Scientist: How does a small protein hold on to a site crowded with histidines, arginines and acidic side chains? Any polar group it buries gives up water and needs a suitable partner in return. Our target is purine nucleoside phosphorylase from Clostridia, and the design is a 94-residue minibinder.

The target sequence: MDIKYIEYNKITHNRNTTDIREHEGVSYITFKNLSEAQVVHGFSTRIGGVSKGHLSTMNLSFHRGDDPDLVMENHRRLSEAIGYDHRKLVFSDQVHETRIHKVTEADIGKGITCESDIKGIDGLMTDVPGIPLITFYADCVPVYYYDPVKAVVAMNHSGWRGTVAKISREMIKALNSEYGCDPADLICAVGPSICRKCYEVSEDVAQEFEKAYTPEQYDTMITKKENGKYLLDLHVANYYNLVDNGVLPEHIDVTDICTCCNPEILFSHRASHGRRGNLGAVIMLK

The starting binder: DIDFILDDLLKQGLLTEEEYDEYKARFEEAGEDVKKARKVVLEFFENVVKKALSEKSQKKAIKEAKEELPEMETVDEFIDWLYDAVDERGIFPI

Computed backbone of the complex, before any changes:
């Protein structure tokens, strides 16, 4: 499996932060800091599932026109590889906003084995062991959170709208208010997603980032192209969102893997012109 | 092929069900007719950017569309262009 890695970035220090894992033909990605902390986690690839066509093979979405029996089998396979019970998964209807949901035992299986009322939510957090939280991707940024002091895990989905609206700030506030988490204790990962080199955006998007960050920060996440478009680094932006809200730089691993650079291994919305399935980002307390 | 664009925008609330049905039918009617397909793609793009972008930004986007679409020769090229043009403006929910 040949992976094209993201170039080193001096802001995020994104070199050698991931490991590629394999279990019975299922490939997935882990972060070194979260693995060292022994928290169950992973980011799926498109390898090792049963789906066909543009969804081949490890599609995790029930909402991209796939056979739901195949999607369920894909979830089962991924759960065996990473080490959780797919029937206990909790996920939301992601809307690219900033709302956070506290997950309890009453939520177990919502979206996978029973009907879900978790809507309009892009971030999930829990202190209950054995509840796997999952969010779905094809280029947007997953952000993982683990507090080893309070024994809490969290995950948020951070597309450009959630990034510029500072969903990580909302998550850190929620972790503090609901569980007493100190941001300095959090161990975080900015997960596999579209990189600057691949993420060309119009001036409208770039202007939102110019408004939301200091001029110095903005200059580190934007490259203006000759064609009047911009390359936007969501990894740098999410890194600043964490540091600006009290997460220690040495507690943050930032991905060295771009979804769009690796479309044979990872579903990418941008690389496929939308003809793709979804990947999943999972975290669970033991 | 066009269905994934229409489905994503409907889910996001940028298309009504009536507009979804209208544009799906118009894209199907155009088939491989390059002149008809280009017109449908341009009108669809104009509708989307008017809902999603500021007045200044939509005028710039429409101007770029009118300059770029005539250079294309196939319906598949129009669909790929449409996807990229919407996506680069941050309109898709992904």
């Amino acid at each position: 499996m040949d992976i094209k890695y993201i170039e080193y970035n001096k802001i995020t220090h994104n070199r050698n932060t991931t490991d590629i894992r394999e279990h019975e033909g299922v490939s997935y990605i882990t972060f070194k800091n979260l693995s060292e902390a022994q928290v169950v986690h992973g980011f799926s690839t498109r390898i090792g599932g049963v789906s066909k066509g543009h969804l081949s093979t490890m599609n995790l979405s029930f909402h991209r026109g796939d056979d739901p029996d195949l999607v369920m089998e894909n979830h089962r396979r991924l759960s065996e590889a990473i080490g959780y019970d797919h029937r206990k998964l909790v996920f939301s209807d992601q809307v690219h906003e900033t709302r956070i949901h506290k997950v309890t035992e009453a939520d177990i299986g919502k979206g996978i084995t029973c009907e879900s009322d978790i809507k309009g939510i892009d971030g999930l957090m829990t202190d209950v062991p054995g509840i796997p939280l999952i969010t779905f991707y094809a280029d947007c940024v997953p952000v993982y959170y683990y507090d080893p002091v309070k024994a809490v895990v969290a995950m948020n989905h951070s597309g450009w709208r959630g990034t510029v609206a500072k969903i990580s700030r909302e998550m850190i506030k929620a972790l503090n208010s609901e569980y007493g988490c100190d941001p300095a204790d959090l161990i975080c990962a900015v997960g596999p997603s579209i990189c600057r080199k691949c993420y060309e955006v119009s001036e409208d998007v770039a202007q939102e980032f110019e408004k939301a960050y200091t001029p110095e920060q903005y200059d580190t996440m934007i490259t203006k192209k000759e064609n009047g478009k911009y390359l936007l680094d969501l990894h740098v932006a999410n890194y600043y969102n964490l540091v600006d809200n009290g997460v220690l730089p040495e507690h943050i691993d930032v991905t060295d893997i771009c979804t769009c650079c690796n479309p044979e291994i990872l579903f990418s919305h941008r690389a496929s012109h939308g003809r793709r399935g979804n990947l999943g980002a999972v975290i669970m307390l033991k | 092929d066009i269905d994934f664009i229409l489905d994503d925008l409907l889910k996001q609330g940028l298309l009504t069900e009536e507009e979804y049905d209208e544009y799906k039918a118009r894209f199907e009617e155009a088939g491989e007719d390059v002149k008809k397909a280009r017109k449908v793609v341009l009108e669809f793009f104009e509708n989307v950017v008017k809902k999603a972008l500021s007045e200044k930004s939509q005028k710039k986007a429409i101007k770029e569309a009118k300059e770029e679409l005539p250079e294309m020769e196939t319906v598949d090229e129009f669909i790929d262009w449409l996807y990229d043009a919407v996506d680069e403006r941050g309109i898709f929910p992904i």

Colleague: Every structure and every verdict on binding here is computed, not measured.

Scientist: The binder's Pro93, in the tail loop, rests on the target's His96 and hydrogen-bonds to it through the backbone. Is aspartate in place of Pro93 worth it?

Colleague: Probably, yes. A gain in binding is predicted, and this candidate becomes the current lead. Asp93 still rests on His96, without that backbone bond, and forms a salt bridge with the target's Arg161. The binder's Tyr83 and Ile94 add hydrogen bonds to the target's His269 and His157, respectively. Reaching Arg161 may help seat the tail.

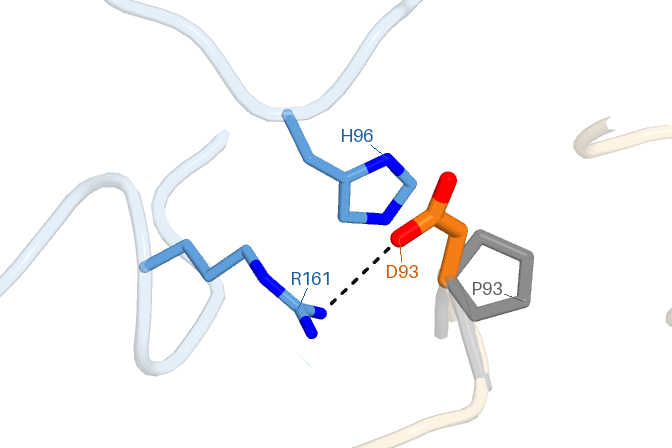
Aspartate in place of Pro93 near His96 and Arg161, with the old side chain gray, the new one orange and target residues blue. Only one of the repeated predictions is pictured each time, with dashes for its possible hydrogen bonds; the discussion ignores those that don't recur across predictions.

Scientist: On binder helix 5, Glu88 pairs with the target's Lys229, touches Val201, makes backbone bonds to Ser202 and sits near the like-charged Glu200. What is the impact of serine in place of Glu88?

Colleague: Predicted binding strength is about the same, so the lead stays. Ser88 keeps only the backbone-to-backbone bond with Ser202. Losing attraction to Lys229 may be offset by losing repulsion from Glu200.

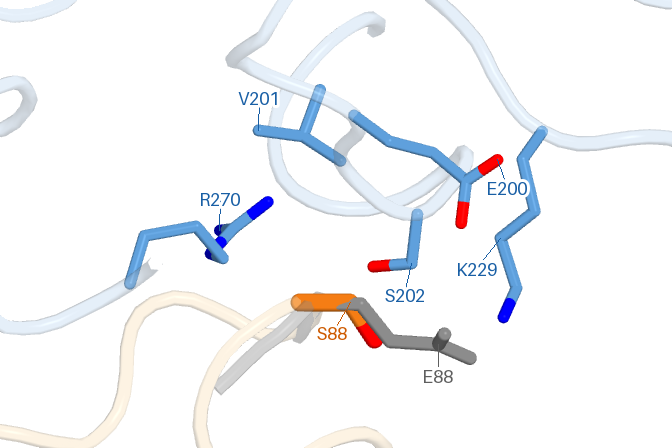
Serine in place of Glu88, with target residues Glu200, Ser202 and Lys229.

Scientist: The binder's Asp93 contacts the target's His96 and Arg161. With glycine in place of Asp93, is binding preserved, improved or reduced?

Colleague: Reduced, in the prediction, so Asp93 stays. Glycine only grazes the site, and neighboring Ile94 loses its backbone bonds to the target's His96 and His157. Without a side chain here, the tail is probably too loose.

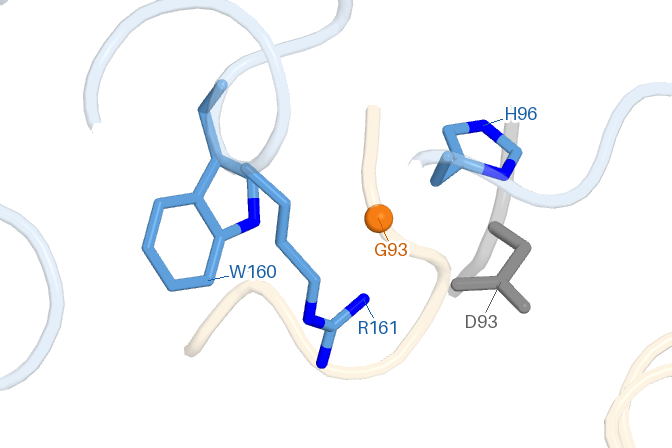
Glycine in place of Asp93, with target residues His96, Trp160 and Arg161.

Scientist: Tyr83, on binder helix 5, hydrogen-bonds to the target's His269 and lies against it, His273 and Gly274. How does glutamine in place of Tyr83 change affinity?

Colleague: It is predicted to lower it, and the swap is dropped. Gln83 keeps a hydrogen bond to His269 and touches His273, but no longer fits against His269 or Gly274, which may account for the loss.

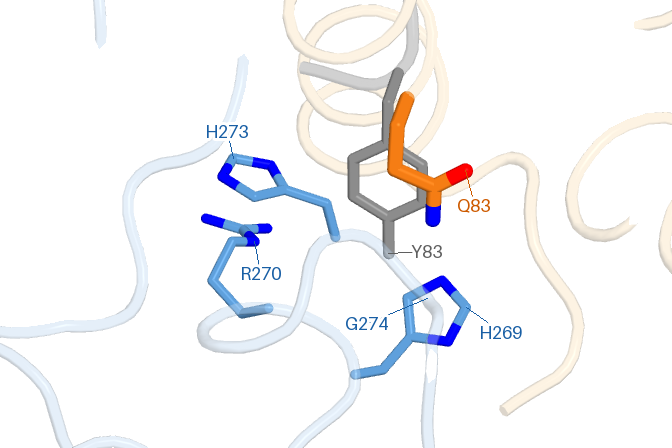
Glutamine in place of Tyr83, with target residues His269, His273 and Gly274.

Scientist: Asp8, on binder helix 1, forms a salt bridge with the target's Arg64. Is glutamate in place of Asp8 worth making?

Colleague: Probably not; binding is predicted to fall, so we keep aspartate. The salt bridge survives, while the binder's Ile94 loses contact with the target's Cys140 and His157. The local contacts don't explain this one.

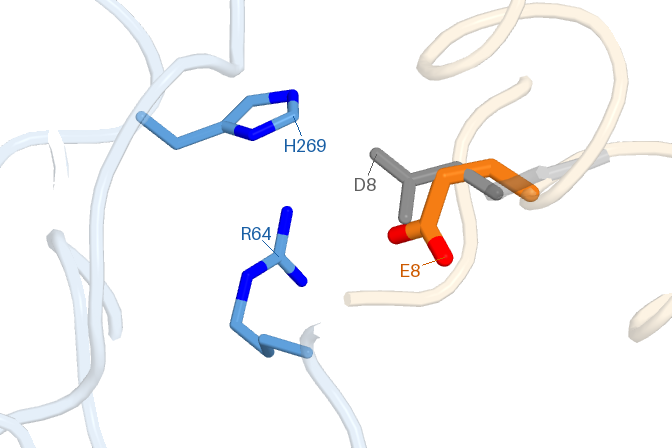
Glutamate in place of Asp8, with target residues Arg64 and His269.

Scientist: On the same helix, Phe4 lies against the target's His54, Gly274 and Arg275. What does tryptophan in place of Phe4 do?

Colleague: Modelled binding strength decreases, and Phe4 stays. Tryptophan touches His54 and Arg275 but leaves Gly274, and the binder's Tyr83 loses its hydrogen bonds to the target's His269. The larger ring may nudge the neighboring interface out of place.

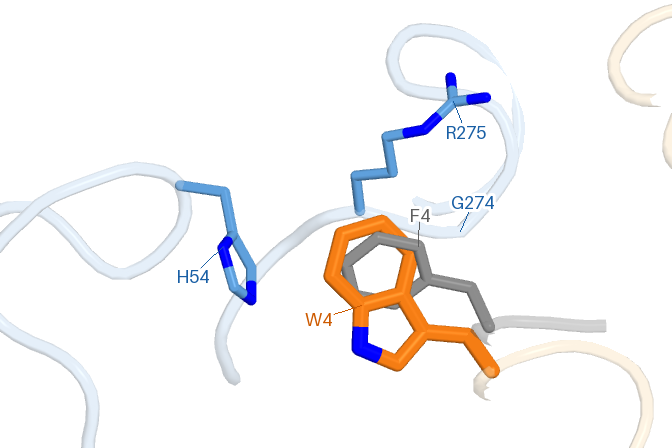
Tryptophan in place of Phe4, with target residues His54, Gly274 and Arg275.

Scientist: Back to the binder's Asp93, resting on the target's His96 and paired with Arg161. Does leucine in place of Asp93 preserve, improve or reduce binding?

Colleague: It is predicted to preserve it, leaving the lead unchanged. Leucine has no charge, yet nestles against both residues. Since proline and glycine fare worse, a side chain that reaches both seems to matter more than the salt bridge.

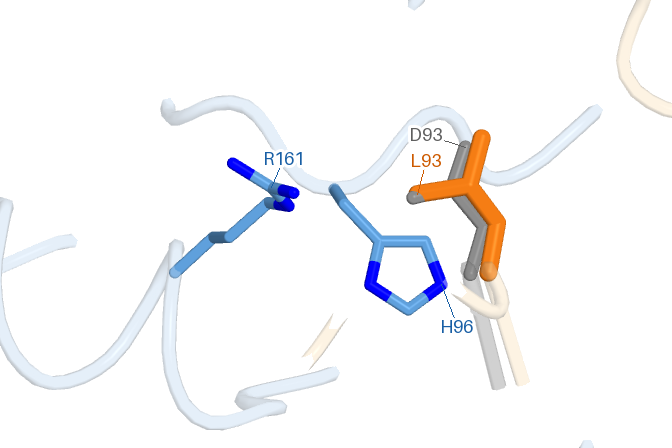
Leucine in place of Asp93, with target residues His96 and Arg161.

Scientist: The binder's Ile94 bonds through its backbone to the target's His96 and His157, and touches Cys140 and His269. How does valine in place of Ile94 affect affinity?

Colleague: The prediction leaves it about unchanged, so isoleucine stays. Valine retains those contacts and adds the target's Ala138. A slightly smaller branched side chain apparently serves just as well.

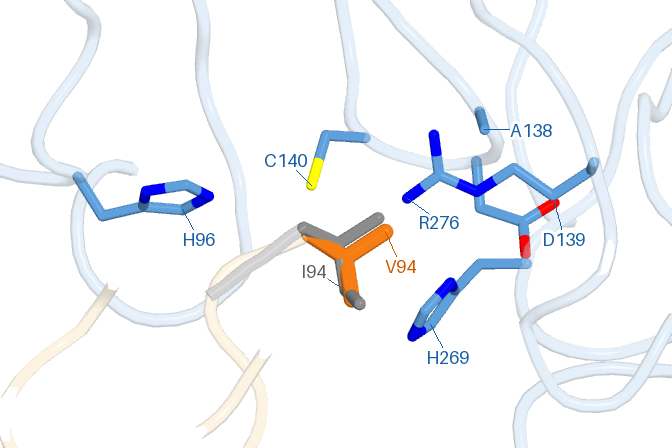
Valine in place of Ile94, with target residues His96, Ala138, Cys140 and His269.

Scientist: Lys60, on binder helix 4, pairs with the target's Glu203. Is proline in place of Lys60 worthwhile?

Colleague: Probably not; binding is predicted to fall sharply, and the swap is rejected. Pro60 has no lasting target contact, and the binder's Ser57 loses its hydrogen bond to the target's Asp204. Proline removes the charge and probably distorts the helix too; this candidate cannot separate those effects.

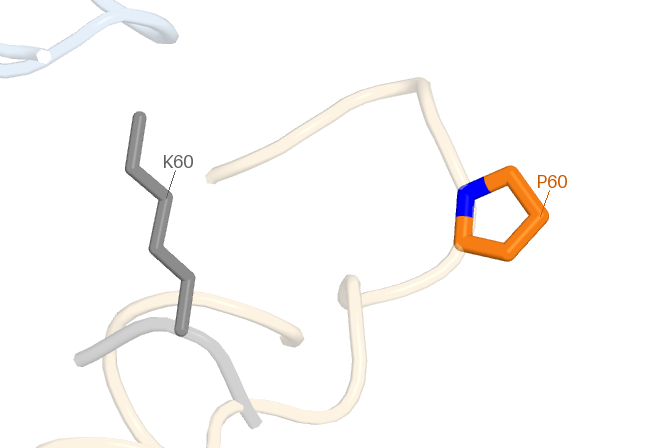
Proline in place of Lys60, with the old binder laid onto the new pose and no target residue close enough to be drawn.

Scientist: Arg89, on binder helix 5, only brushes the target's Ser202 and Val205. What is the impact of methionine in place of Arg89?

Colleague: Predicted binding strength drops steeply, so arginine stays. Methionine brushes the same residues and Trp160, which explains little. But the binder's Ile94 loses its backbone bonds to the target's His96 and His157, so arginine may support the tail indirectly.

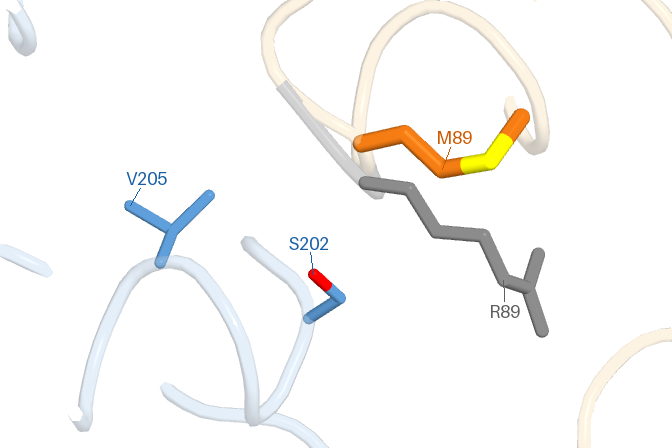
Methionine in place of Arg89, with target residues Ser202 and Val205.

Scientist: The binder's Asp87 lies against the target's Arg270 in a salt bridge. With glutamate in place of Asp87, is binding preserved, improved or reduced?

Colleague: Greatly reduced, by the prediction, and Asp87 stays. Glutamate keeps the bridge but also presses on the target's His269 and approaches the like-charged Asp139. The binder's Tyr83 loses its hydrogen bonds to His269. The extra length probably brings both crowding and repulsion.

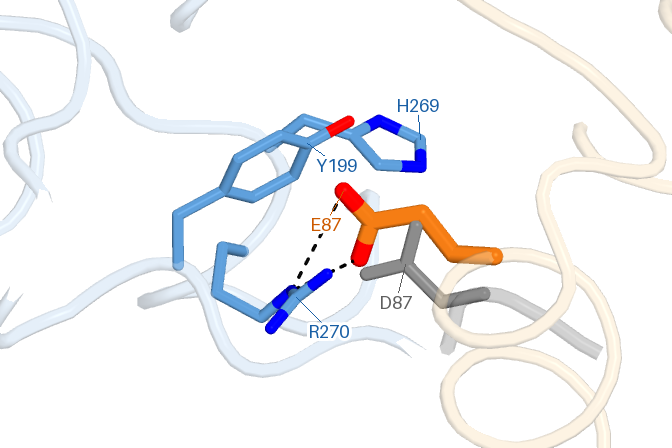
Glutamate in place of Asp87, with target residues Tyr199, His269 and Arg270.

Scientist: The binder's Glu88 still contacts the target's Val201, Ser202 and Lys229, close to Glu200. How does leucine in place of Glu88 change affinity?

Colleague: Little change is expected, so the lead stands. Leucine lies against Val201, Ser202 and Lys229, and the binder's Glu64 takes up the salt bridge to Lys229. Like serine, it keeps the backbone-to-backbone bond to Ser202, which may matter more than the side chain.

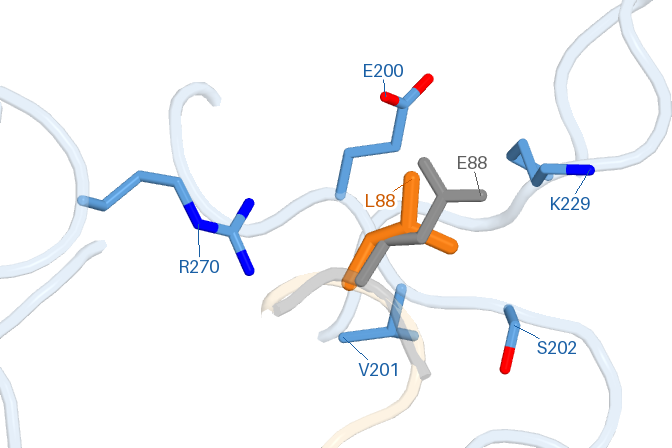
Leucine in place of Glu88, with target residues Glu200, Val201, Ser202 and Lys229.

Scientist: Ser57, on binder helix 4, hydrogen-bonds to the target's Asp204. Is asparagine in place of Ser57 worth it?

Colleague: Not for binding; no real change is expected, and serine stays. Asparagine keeps the bond and fits against Asp204. Either small donor seems to satisfy that carboxylate.

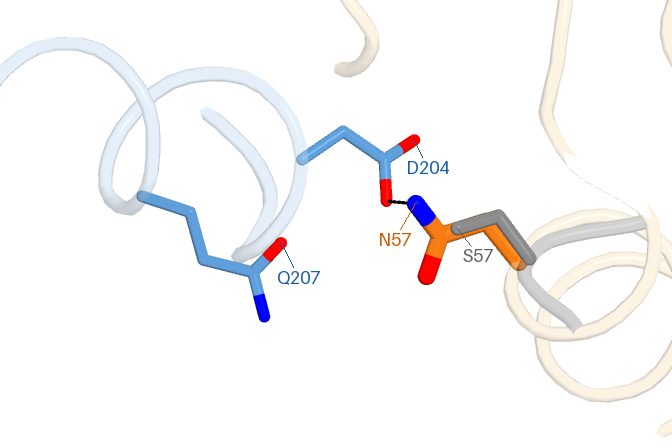
Asparagine in place of Ser57, with target residues Asp204 and Gln207.

Scientist: Gly90, in the binder's tail, makes backbone bonds to the target's Trp160 and Arg161. What does asparagine in place of Gly90 do?

Colleague: Computed binding strength falls a long way, so glycine stays. Asn90 keeps the Trp160 bond but loses Arg161, meeting the target's Val201, Ser202 and Val205 instead. The binder shifts, and its Lys60 parts from the target's Glu203. There is probably no room for this side chain in the original pose.

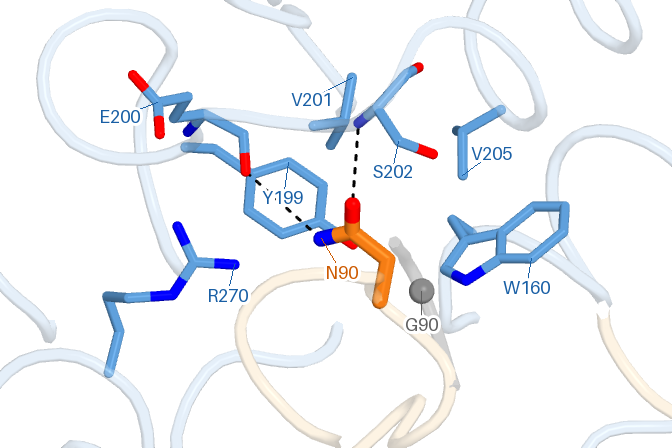
Asparagine in place of Gly90, with target residues Trp160, Val201, Ser202 and Val205.

Scientist: The binder's Tyr83 bonds to the target's His269 and covers it, His273 and Gly274. Does aspartate in place of Tyr83 preserve, improve or reduce binding?

Colleague: It is predicted to improve it, and this becomes the current lead, carrying Asp83 and Asp93. Asp83 touches both histidines and hydrogen-bonds to His269 and the backbone of Gly274. The binder's Glu64 pairs with the target's Lys229, though that also happens with Gln83. Unlike glutamine, aspartate stays snug against His269 and engages Gly274, so a short, charged acceptor seems to suit this spot.

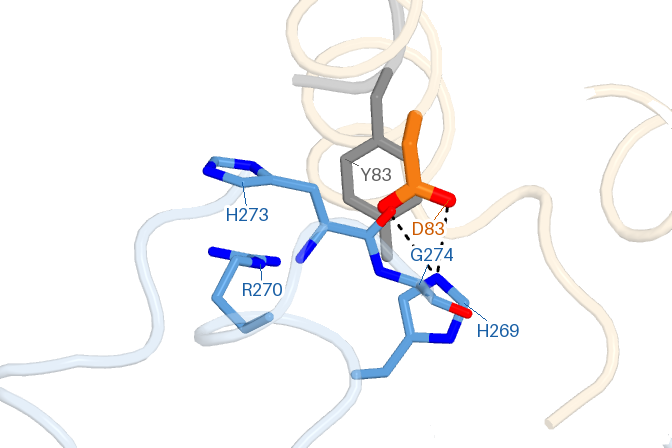
Aspartate in place of Tyr83, with target residues His269, Arg270, His273 and Gly274.

Scientist: In this lead, the binder's Arg89 touches the target's Ser202, near the like-charged Lys229. How does tyrosine in place of Arg89 change affinity?

Colleague: It is expected to lower it, so arginine stays. Tyrosine keeps the Ser202 contact and removes the like charge, but the binder's Phe4 and Asp83 lose touch with the target's Gly274. As with methionine, the cost seems indirect.

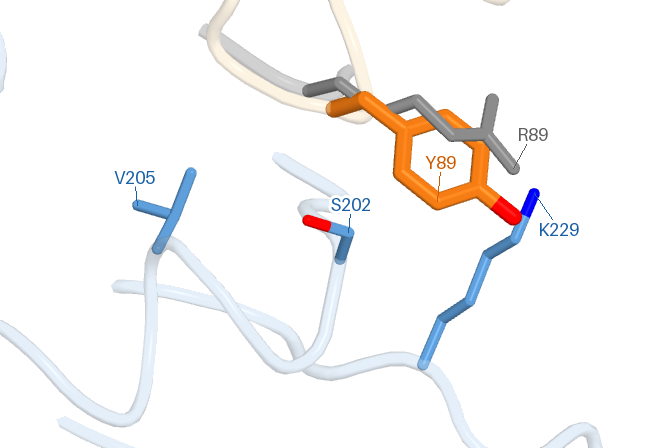
Tyrosine in place of Arg89, with target residues Ser202, Val205 and Lys229.

Scientist: The binder's Asp87 still pairs with the target's Arg270. Is glutamine in place of Asp87 worth making?

Colleague: Probably not; weaker binding is predicted, and the lead is kept. Gln87 trades the salt bridge for a hydrogen bond and presses on Arg270 and His269, while the binder's Asp83 loses its fit against His269 and its Gly274 bond. Glutamate intrudes similarly, so length is a likely culprit.

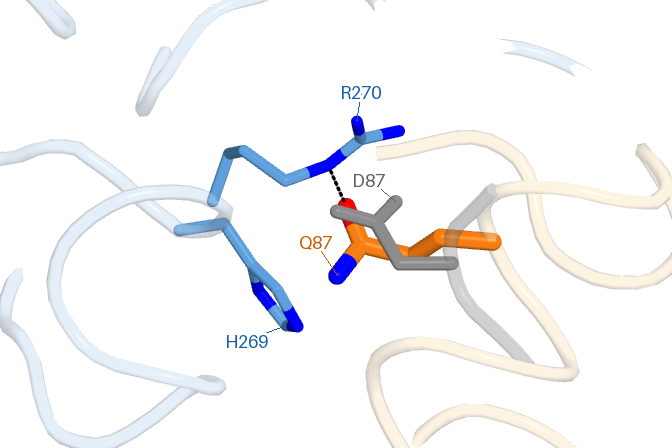
Glutamine in place of Asp87, with target residues His269 and Arg270.

Scientist: Which design comes out best overall?

Colleague: The one with aspartate in place of both Pro93 and Tyr83. It is predicted to bind far better than the start, with a confidently modelled interface.

Its sequence: DIDFILDDLLKQGLLTEEEYDEYKARFEEAGEDVKKARKVVLEFFENVVKKALSEKSQKKAIKEAKEELPEMETVDEFIDWLDDAVDERGIFDI

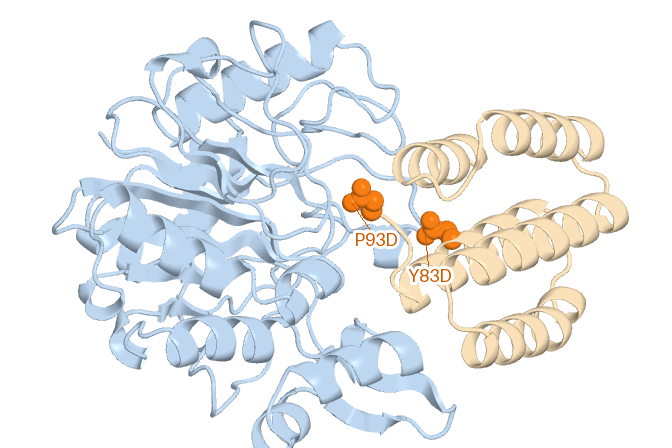
The final complex, with the target pale blue, the binder pale orange and the side chains that differ from the start as orange spheres.

Scientist: So what does this target want from a binder?

Colleague: The predictions favor short acidic side chains along binder helix 5, with Asp80, Asp83, Asp84 and Asp87 facing the target's histidines and arginines from His269 to Arg275. In the tail, they favor glycine at 90, isoleucine or valine at 94, and aspartate or leucine at 93. In the final model, Asp93 bonds to the target's His96 and no longer bridges to Arg161, another hint that its charge is optional.

They also favor keeping the binder's Phe4, Asp8 and Arg89, with Lys60 opposite the target's Glu203 and a small donor at 57 opposite Asp204. Position 88 tolerates varied side chains. What they argue against is extra length at 8 or 87, a bigger ring at 4, glutamine at 83, proline at 60, asparagine at 90 and glycine at 93.